Scientist: The target is the DUF3558 domain-containing protein from Amycolatopsis, and the binder is an antibody Fv.
Target sequence: MWRPTKSDNGCASQKHGFGSVSIYLVPEAGIDQLSPGQGSKIPTRVGSREAVEIPGDAGKQACTVAIAVTKGSRMTASTSLNKGTNEEACALSREIATAAEPELPRGN
Starting design, heavy and light chains, each numbered sequentially: VH: EVQLLESGGGLVQPGGSLRLSCAASGFTSFILESTWVRQAPGKGLEWVSSILPFLGTTYYADSVKGRFTISRDNSKNTLYLQMNSLRAEDTAVYYCAKAVIDLRDMQIRPLWGRGTLVTVSS VL: DIQMTQSPSSLSASVGDRVTITCRASQSVDDYLNWYQQKPGKAPKLLIYAASNLDSGVPSRFSGSGSGTDFTLTISSLQPEDFATYYCQQEYDDPFTFGQGTKLEIK

Predicted starting complex, target first:
Amino acid sequence: MWRPTKSDNGCASQKHGFGSVSIYLVPEAGIDQLSPGQGSKIPTRVGSREAVEIPGDAGKQACTVAIAVTKGSRMTASTSLNKGTNEEACALSREIATAAEPELPRGN
Amino acid sequence: EVQLLESGGGLVQPGGSLRLSCAASGFTSFILESTWVRQAPGKGLEWVSSILPFLGTTYYADSVKGRFTISRDNSKNTLYLQMNSLRAEDTAVYYCAKAVIDLRDMQIRPLWGRGTLVTVSS
Amino acid sequence: DIQMTQSPSSLSASVGDRVTITCRASQSVDDYLNWYQQKPGKAPKLLIYAASNLDSGVPSRFSGSGSGTDFTLTISSLQPEDFATYYCQQEYDDPFTFGQGTKLEIK
């Protein structure tokens, strides 16, 4: 199975030879405050919520998709791959974010 | 509760084929990995095959390569194991196991099914 | 393939005993090592992941240690419900092999 690192607000997990994924609720910062890292924020939507996609945020083969939960809070889904492309990492981050969106807190 | 339920086991002759299925119920989670593990009667656990959720990355034990195929049907959220050219040594209880993100609390959990018996005998 | 060898193959112990089970990998698996408990007629249950981390809901009397090739599962004070078969599994490289198991029996 995947090798997890757990915390109160989410988890990260690694599969040796494949890559890593993470999902976190960030109650103290919205998507406007999210650093693009080495990439650029691309405005998008997940369901009815505002979101950003950041291909290459952690360098090659990486991508973050972040959903605005409120103006001041977000959920982030991030992927890094040992092999592949930023778009493959984005596809996985997008699948995770899309699956999570209905379960996110509503309103404040 | 999230549960995994295997089906498709039974009695089959050597050289025959079976397809095992694993369905998930009570499910608000994202699947990171799906795995088949088998246990021959009175014996230990043997990892058989795993599949990751994207790119179709698959892994197989040497004992089943070329005979077994792991797959999933995204429309039914169902895991399969197609077993061809069955041999007596394939007789085992077959467990479905998954690593999932529980989307209610954003935590990773292991899930196991109850197993399904495959008997390969004349 | 990475071979996983458990020791002992079987063990008799009494309630309250401290029990140690070892697992040796034929090559380094870093900390990609899991421990499972299995009772007769039941699916395996994950106890320890990444060599030393307890899975959720696992009693604190269970602990894991080691890295590389040598790993240990310890039960600090054996309880009646702990009589089971224990397996290690490496998840460093495919095939993701299990040890042969250690059967823990009541003395």
Nothing here has been measured: the structures and the binding effects alike are computed predictions. The first mutant combines four substitutions: heavy L55R in CDR-H2, heavy I101S in CDR-H3, light Y32Q in CDR-L1 and light E91S in CDR-L3. Does it bind better or worse than the working design?

Colleague: Far worse, by prediction, so the starting design stays. Heavy Ile101 sits against the target's Ile23, and light Tyr32 lies on Arg3 and His16 while hydrogen-bonding Gln14. Light Glu91 bonds the backbone of Met1; heavy Leu55 only grazes Glu88. The mutant yields no pose reliable enough to show what replaces these contacts. One likely cost is swapping greasy Ile101 for small, polar serine, though four changes came together.

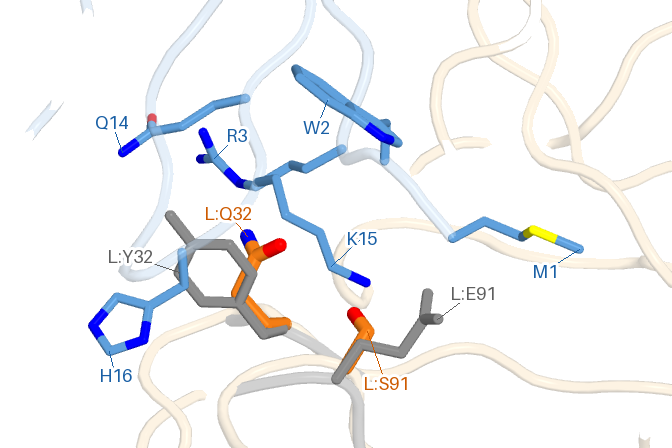
Light Y32Q and light E91S laid onto the earlier design's pose, old side chains gray, new ones orange, and target residues Met1, Trp2, Arg3, Gln14, Lys15 and His16 blue. Dashes in these pictures mark polar contacts in a single prediction; the discussion ignores those that don't recur across predictions.

Scientist: Next, heavy L32F in CDR-H1 with light D31P in CDR-L1. Is the pair expected to enhance affinity or reduce it?

Colleague: To reduce it, and by a large margin; the working design is unchanged. Heavy Leu32 packs against the target's Trp2 and Val21, and its backbone hydrogen-bonds Trp2. Light Asp31 forms a salt bridge with Arg3. The mutant's interface can't be modelled with confidence. Proline has no charge to offer Arg3, which may explain part of the loss.

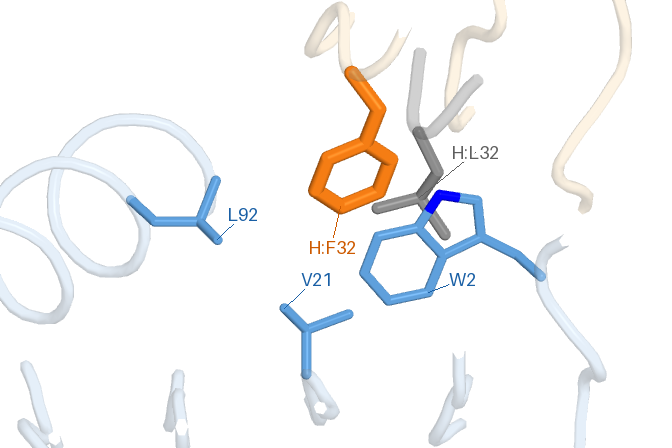
Heavy L32F beside target residues Trp2, Val21 and Leu92.

Scientist: Then heavy E33I in CDR-H1 and heavy L52F in CDR-H2. What is the consequence for binding?

Colleague: Strongly reduced binding is predicted, and neither substitution is kept. Heavy Glu33 touches the target's Met1 and Trp2 and pairs its negative charge with Lys15. Heavy Leu52 rests on Phe18. The new arrangement is too uncertain to describe, but isoleucine can't form a salt bridge, so Lys15 probably loses its partner.

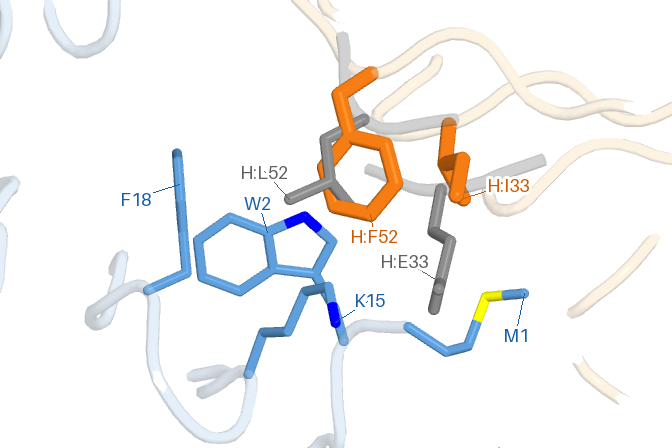
Heavy E33I and heavy L52F near target residues Met1, Trp2, Lys15 and Phe18.

Scientist: Here is a mutant with heavy L55M, heavy A99K, heavy I101L and light Y32I. Is it likely to hurt the interaction?

Colleague: Yes, severely, according to the prediction, so the working design stands. This time the contacts are visible. Heavy Met55 gains a proper contact with the target's Glu88, but heavy Lys99 loses Met1, and heavy Leu101 makes only slight contact with Cys11 and Ile23. Light Ile32 keeps His16 and reaches Met1, yet gives up Arg3 and the hydrogen bond to Gln14. Isoleucine has no polar group to replace tyrosine's, which may contribute.

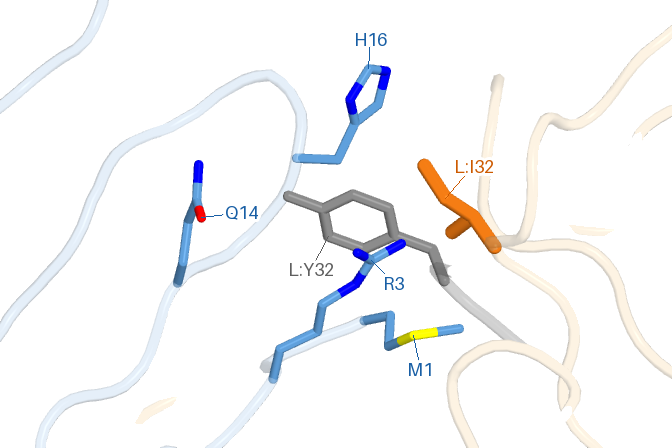
Light Y32I with target residues Met1, Arg3, Gln14 and His16.

Scientist: Now heavy F54H in CDR-H2 with light E91T in CDR-L3. Better or worse?

Colleague: Better, as predicted, and both substitutions enter the working design. Heavy Phe54 lay on the target's Phe18, Leu81 and Leu92; His54 instead packs on Glu95 and hydrogen-bonds it. Light Thr91 still touches Met1, now through a backbone-to-backbone hydrogen bond. Heavy Leu52 and Tyr59 also gain contact with Lys15. Histidine's polarity plausibly suits Glu95 better than phenylalanine did, but the two changes weren't separated.

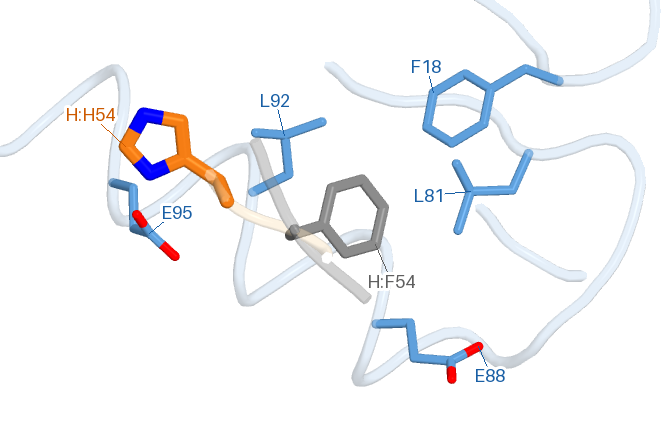
Heavy F54H among target residues Phe18, Leu81, Glu88, Leu92 and Glu95.

Scientist: From there, heavy M106L and heavy I108T, both in CDR-H3, plus light D93H in CDR-L3. Affinity-enhancing or affinity-reducing?

Colleague: Expected to be enhancing, so all three are carried forward. Heavy Leu106 keeps the target's Ile23 and Leu25, adds Tyr24, and gains a backbone-to-backbone hydrogen bond with Cys11. Heavy Thr108 keeps Pro4 and hydrogen-bonds Ser13, where isoleucine could only pack. Light His93 loses Asp93's hydrogen bond to His16, so the gain probably comes from the heavy chain.

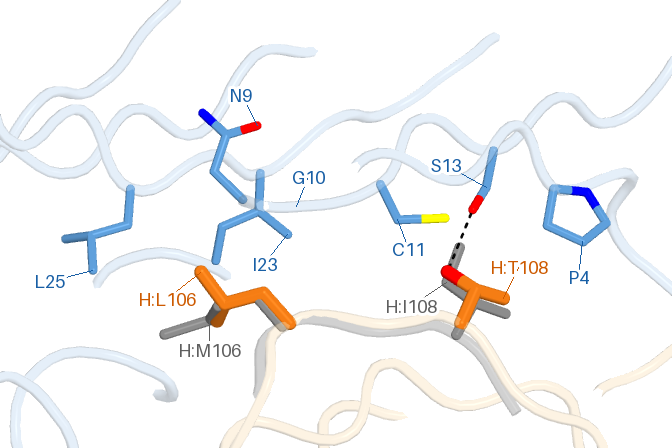
Heavy M106L and heavy I108T with target residues Pro4, Asn9, Gly10, Cys11, Ser13, Ile23 and Leu25.

Scientist: What about heavy T28N in CDR-H1 and light T91V in CDR-L3?

Colleague: Essentially unaltered binding is predicted, and the working design is left as it was. Heavy Asn28 keeps Thr28's contact with the target's Glu103 and adds a hydrogen bond. Light residue 91 merely brushes Met1 before and after. Perhaps one extra polar contact counts for little here.

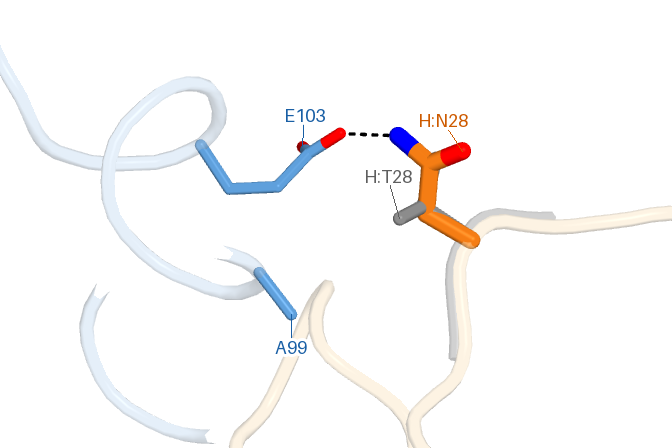
Heavy T28N facing target residues Ala99 and Glu103.

Scientist: Next come heavy L32Y, heavy Q107Y, heavy T108D and light F96E. Would this mutant hurt the interaction?

Colleague: Yes, very much so in the predictions; none of the four is adopted. Heavy Gln107's side chain hydrogen-bonds the backbone of the target's Ser7 and Gly10, heavy Thr108 bonds Ser13, and light Phe96 lies on Lys15. No trustworthy pose emerges for the replacements. Tyrosine is much bulkier than glutamine and may not fit at 107. A glutamate near Lys15 sounds attractive on charge, but it doesn't rescue this combination.

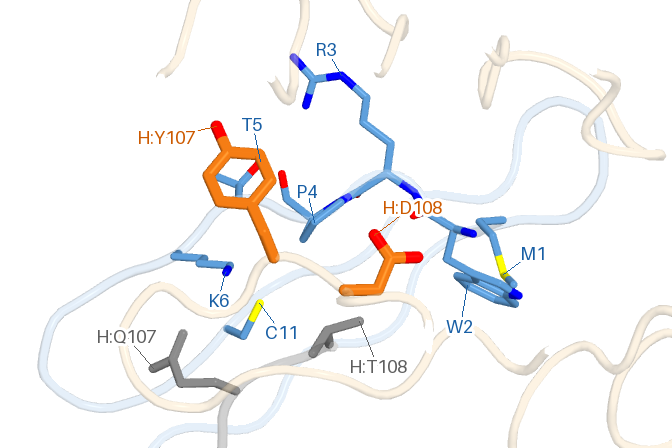
Heavy T108D and heavy Q107Y laid onto the earlier design's pose, with target residues Met1, Trp2, Arg3, Pro4, Thr5, Lys6 and Cys11.

Scientist: Try heavy L32M, heavy T57R in CDR-H2 and light F96G. Does binding improve or drop?

Colleague: It drops, by prediction, and the working design holds. Heavy Met32 still packs on the target's Trp2 and picks up Ser13, but loses Val21 and the backbone hydrogen bond to Trp2. Heavy Arg57 only skims Phe18, just as Thr57 did. Light Gly96 has no side chain with which to cover Lys15, a likely part of the cost.

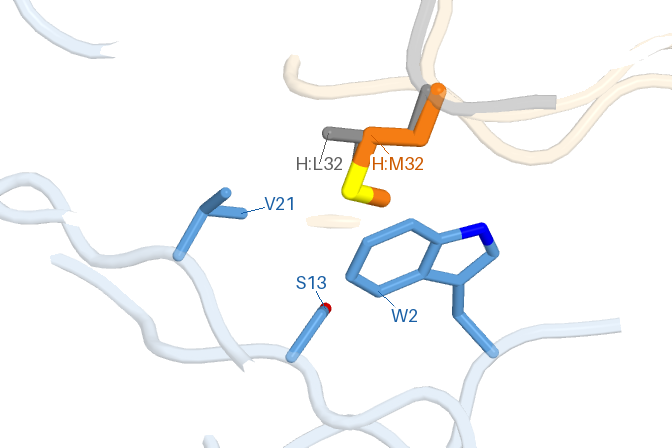
Heavy L32M with target residues Trp2, Ser13 and Val21.

Scientist: Heavy L32F returns, now with heavy A99L, light Y49H in the framework and light F96L. Enhancing or reducing?

Colleague: Expected to be strongly reducing, so nothing changes in the working design. Yet heavy Phe32 keeps Leu32's contacts with the target's Trp2 and Val21, and heavy Leu99 stays on Trp2. The visible losses are elsewhere: light His49 drops Lys6, light Leu96 leaves Lys15 for Met1, and light Asp55 loses its salt bridge with Lys6. These contacts don't fully explain so large a decline.

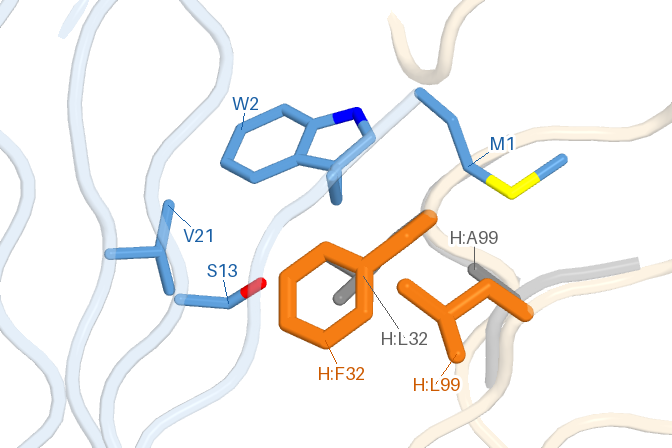
Heavy L32F and heavy A99L near target residues Met1, Trp2, Ser13 and Val21.

Scientist: Three light-chain substitutions now: Y32H in CDR-L1, D55S in CDR-L2 and Y92R in CDR-L3. What do they do to binding?

Colleague: They greatly reduce it in the predictions, and the working design keeps its own residues. Light His32 holds the target's His16 and bonds Arg3, but loses Gln14. Light Arg92 still packs on and hydrogen-bonds His16, without the backbone hydrogen bond. Light Ser55 makes no lasting contact where Asp55 had a salt bridge with Lys6. Losing that negative charge is a plausible contributor.

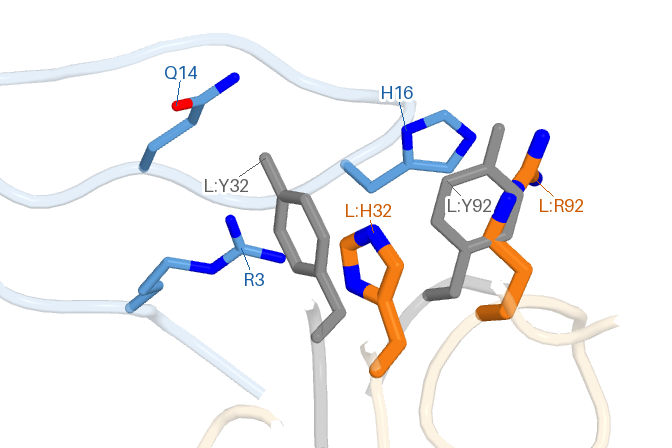
Light Y32H and light Y92R around target residues Arg3, Gln14 and His16.

Scientist: Is a mutant with heavy F30M in CDR-H1 and heavy T108M in CDR-H3 likely to hurt the interaction?

Colleague: Yes, it probably does, so the working design remains. Heavy Met30 stays on the target's Glu95 and Ile96 but lets go of Leu92. Heavy Met108 packs on Trp2, Pro4 and Ser13, yet can't replace threonine's hydrogen bond to Ser13. That missing polar contact may outweigh the extra packing.

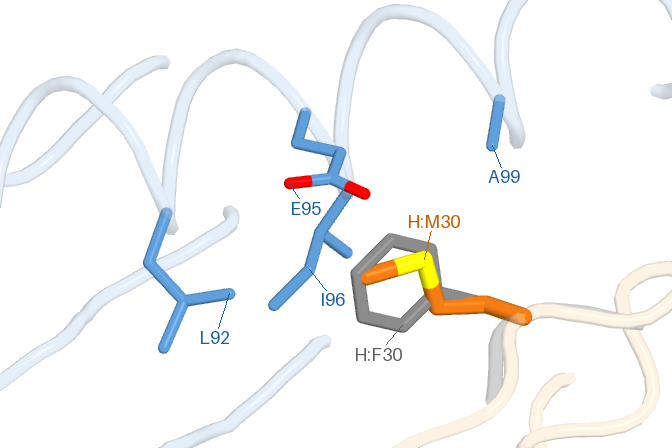
Heavy F30M with target residues Leu92, Glu95, Ile96 and Ala99.

Scientist: Heavy E33M and heavy L103N, then. Better or worse?

Colleague: Far worse, the predictions say, and neither is carried forward. Heavy Glu33 has its salt bridge with the target's Lys15 and a hydrogen bond to the backbone of Met1, while heavy Leu103 nestles against Ala99 and Ala100. The mutant's pose is too uncertain to read. Methionine removes the charge facing Lys15, and that probably matters.

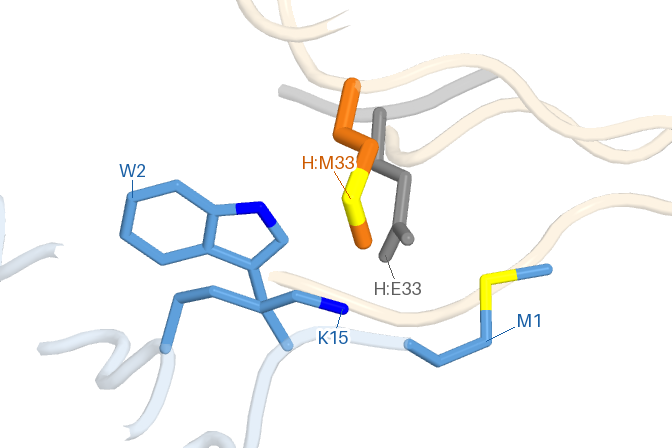
Heavy E33M laid onto the earlier design's pose, with target residues Met1, Trp2 and Lys15.

Scientist: Four more together: heavy P53R in CDR-H2, heavy L103F in CDR-H3, light Y32W in CDR-L1 and light F96Y in CDR-L3. Which way should affinity go?

Colleague: Up: the mutant is expected to be affinity-enhancing, and all four join the working design. Heavy Arg53 forms a salt bridge with the target's Glu95, where Pro53 touched nothing steadily. Heavy Phe103 keeps Ala99 and Ala100 and extends to Ile23 and Glu103. Light Trp32 retains Arg3, Gln14 and His16 and adds Lys15, which light Tyr96 now hydrogen-bonds. Larger aromatic surfaces and a new opposite-charge pair may both help; their shares can't be told apart.

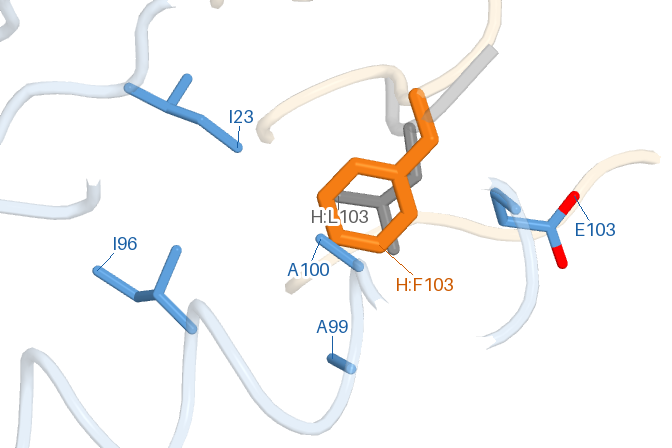
Heavy L103F among target residues Ile23, Ile96, Ala99, Ala100 and Glu103.

Scientist: Building on that, heavy T28R and heavy F30K in CDR-H1, with light T91Y and light Y92Q in CDR-L3?

Colleague: Reduced binding is predicted, so they're left out. Heavy Arg28 and Lys30 do form salt bridges, with the target's Glu103 and Glu95. Light Tyr91 gains Met1 and Arg3, and light Gln92 keeps its contacts with His16. But Lys30 gives up Phe30's packing on Leu92 and Ile96, and the added charges may not repay that lost greasy contact.

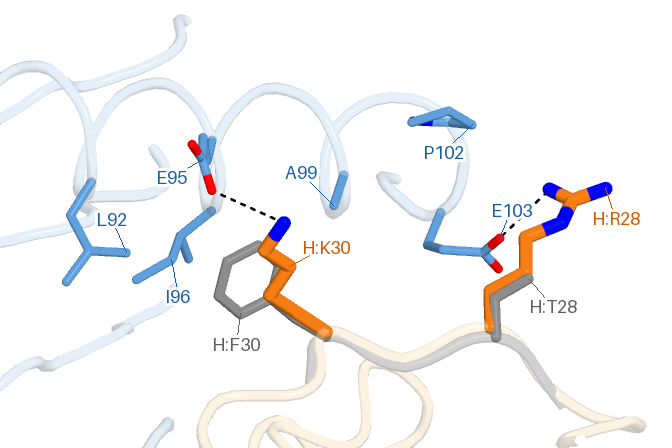
Heavy F30K and heavy T28R with target residues Leu92, Glu95, Ile96, Ala99, Pro102 and Glu103.

Scientist: And heavy F30G, heavy L32V, heavy L52N and light S56T in CDR-L2? Would they harm the interaction?

Colleague: Yes, badly, if the prediction holds; the working design stays put. Heavy Phe30 covers the target's Leu92, Glu95, Ile96 and Ala99, heavy Leu32 covers Trp2 and Val21, and heavy Leu52 covers Lys15 and Phe18. Light Ser56 hydrogen-bonds Lys6. The mutant's contacts can't be resolved, but three heavy-chain changes shrink or remove greasy side chains, a likely cause.

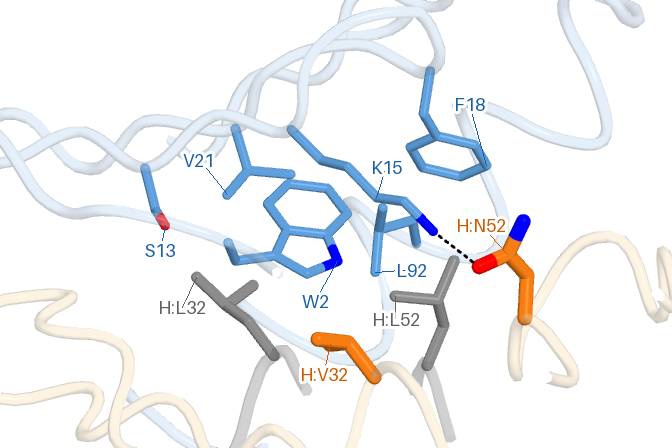
Heavy L52N and heavy L32V near target residues Trp2, Ser13, Lys15, Phe18, Val21 and Leu92.

Scientist: So which design finishes as the overall best?

Colleague: The one carrying heavy P53R, F54H, L103F, M106L and I108T, with light Y32W, E91T, D93H and F96Y. It is predicted to bind far better than the start.
Final design, heavy and light chains: VH: EVQLLESGGGLVQPGGSLRLSCAASGFTSFILESTWVRQAPGKGLEWVSSILRHLGTTYYADSVKGRFTISRDNSKNTLYLQMNSLRAEDTAVYYCAKAVIDFRDLQTRPLWGRGTLVTVSS VL: DIQMTQSPSSLSASVGDRVTITCRASQSVDDWLNWYQQKPGKAPKLLIYAASNLDSGVPSRFSGSGSGTDFTLTISSLQPEDFATYYCQQTYHDPYTFGQGTKLEIK

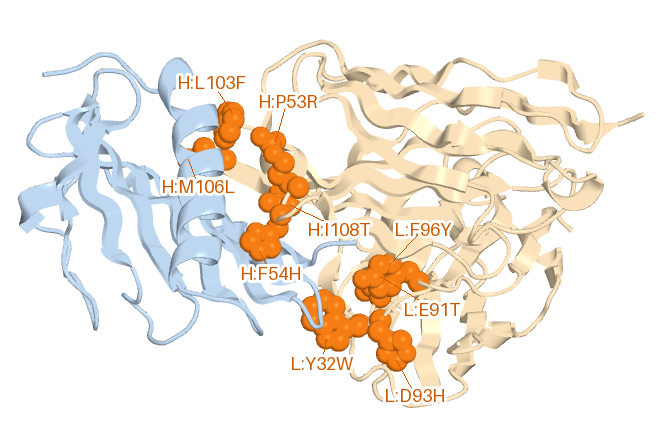
The whole final complex, target pale blue and binder pale orange, with side chains that differ from the start as orange spheres.

Scientist: What does this target want from a binder?

Colleague: The predictions favor greasy heavy-chain side chains over its nonpolar patches: Phe30 on Leu92 and Ile96, Leu32 on Trp2 and Val21, Leu52 on Phe18, and Phe103 on Ile23, Ala99 and Ala100. Every replacement tried at 30, 32 or 52 came in a losing mutant, even similar ones such as methionine or phenylalanine at 32.

They also favor matched charges. Heavy Glu33 faces Lys15, light Asp31 faces Arg3 and light Asp55 faces Lys6, so avoid neutralizing them. Heavy Arg53 answers Glu95. On the light chain, large aromatics suit position 32, and Tyr96 can hydrogen-bond Lys15. In CDR-H3, keep Gln107 and Thr108 for their hydrogen bonds.

Don't trade Phe30 for a charge, even with glutamates nearby. Heavy 28 and light 91 look more forgiving, though not of every change. All these lessons carry some doubt, because every mutant combined several substitutions and none isolates a single one.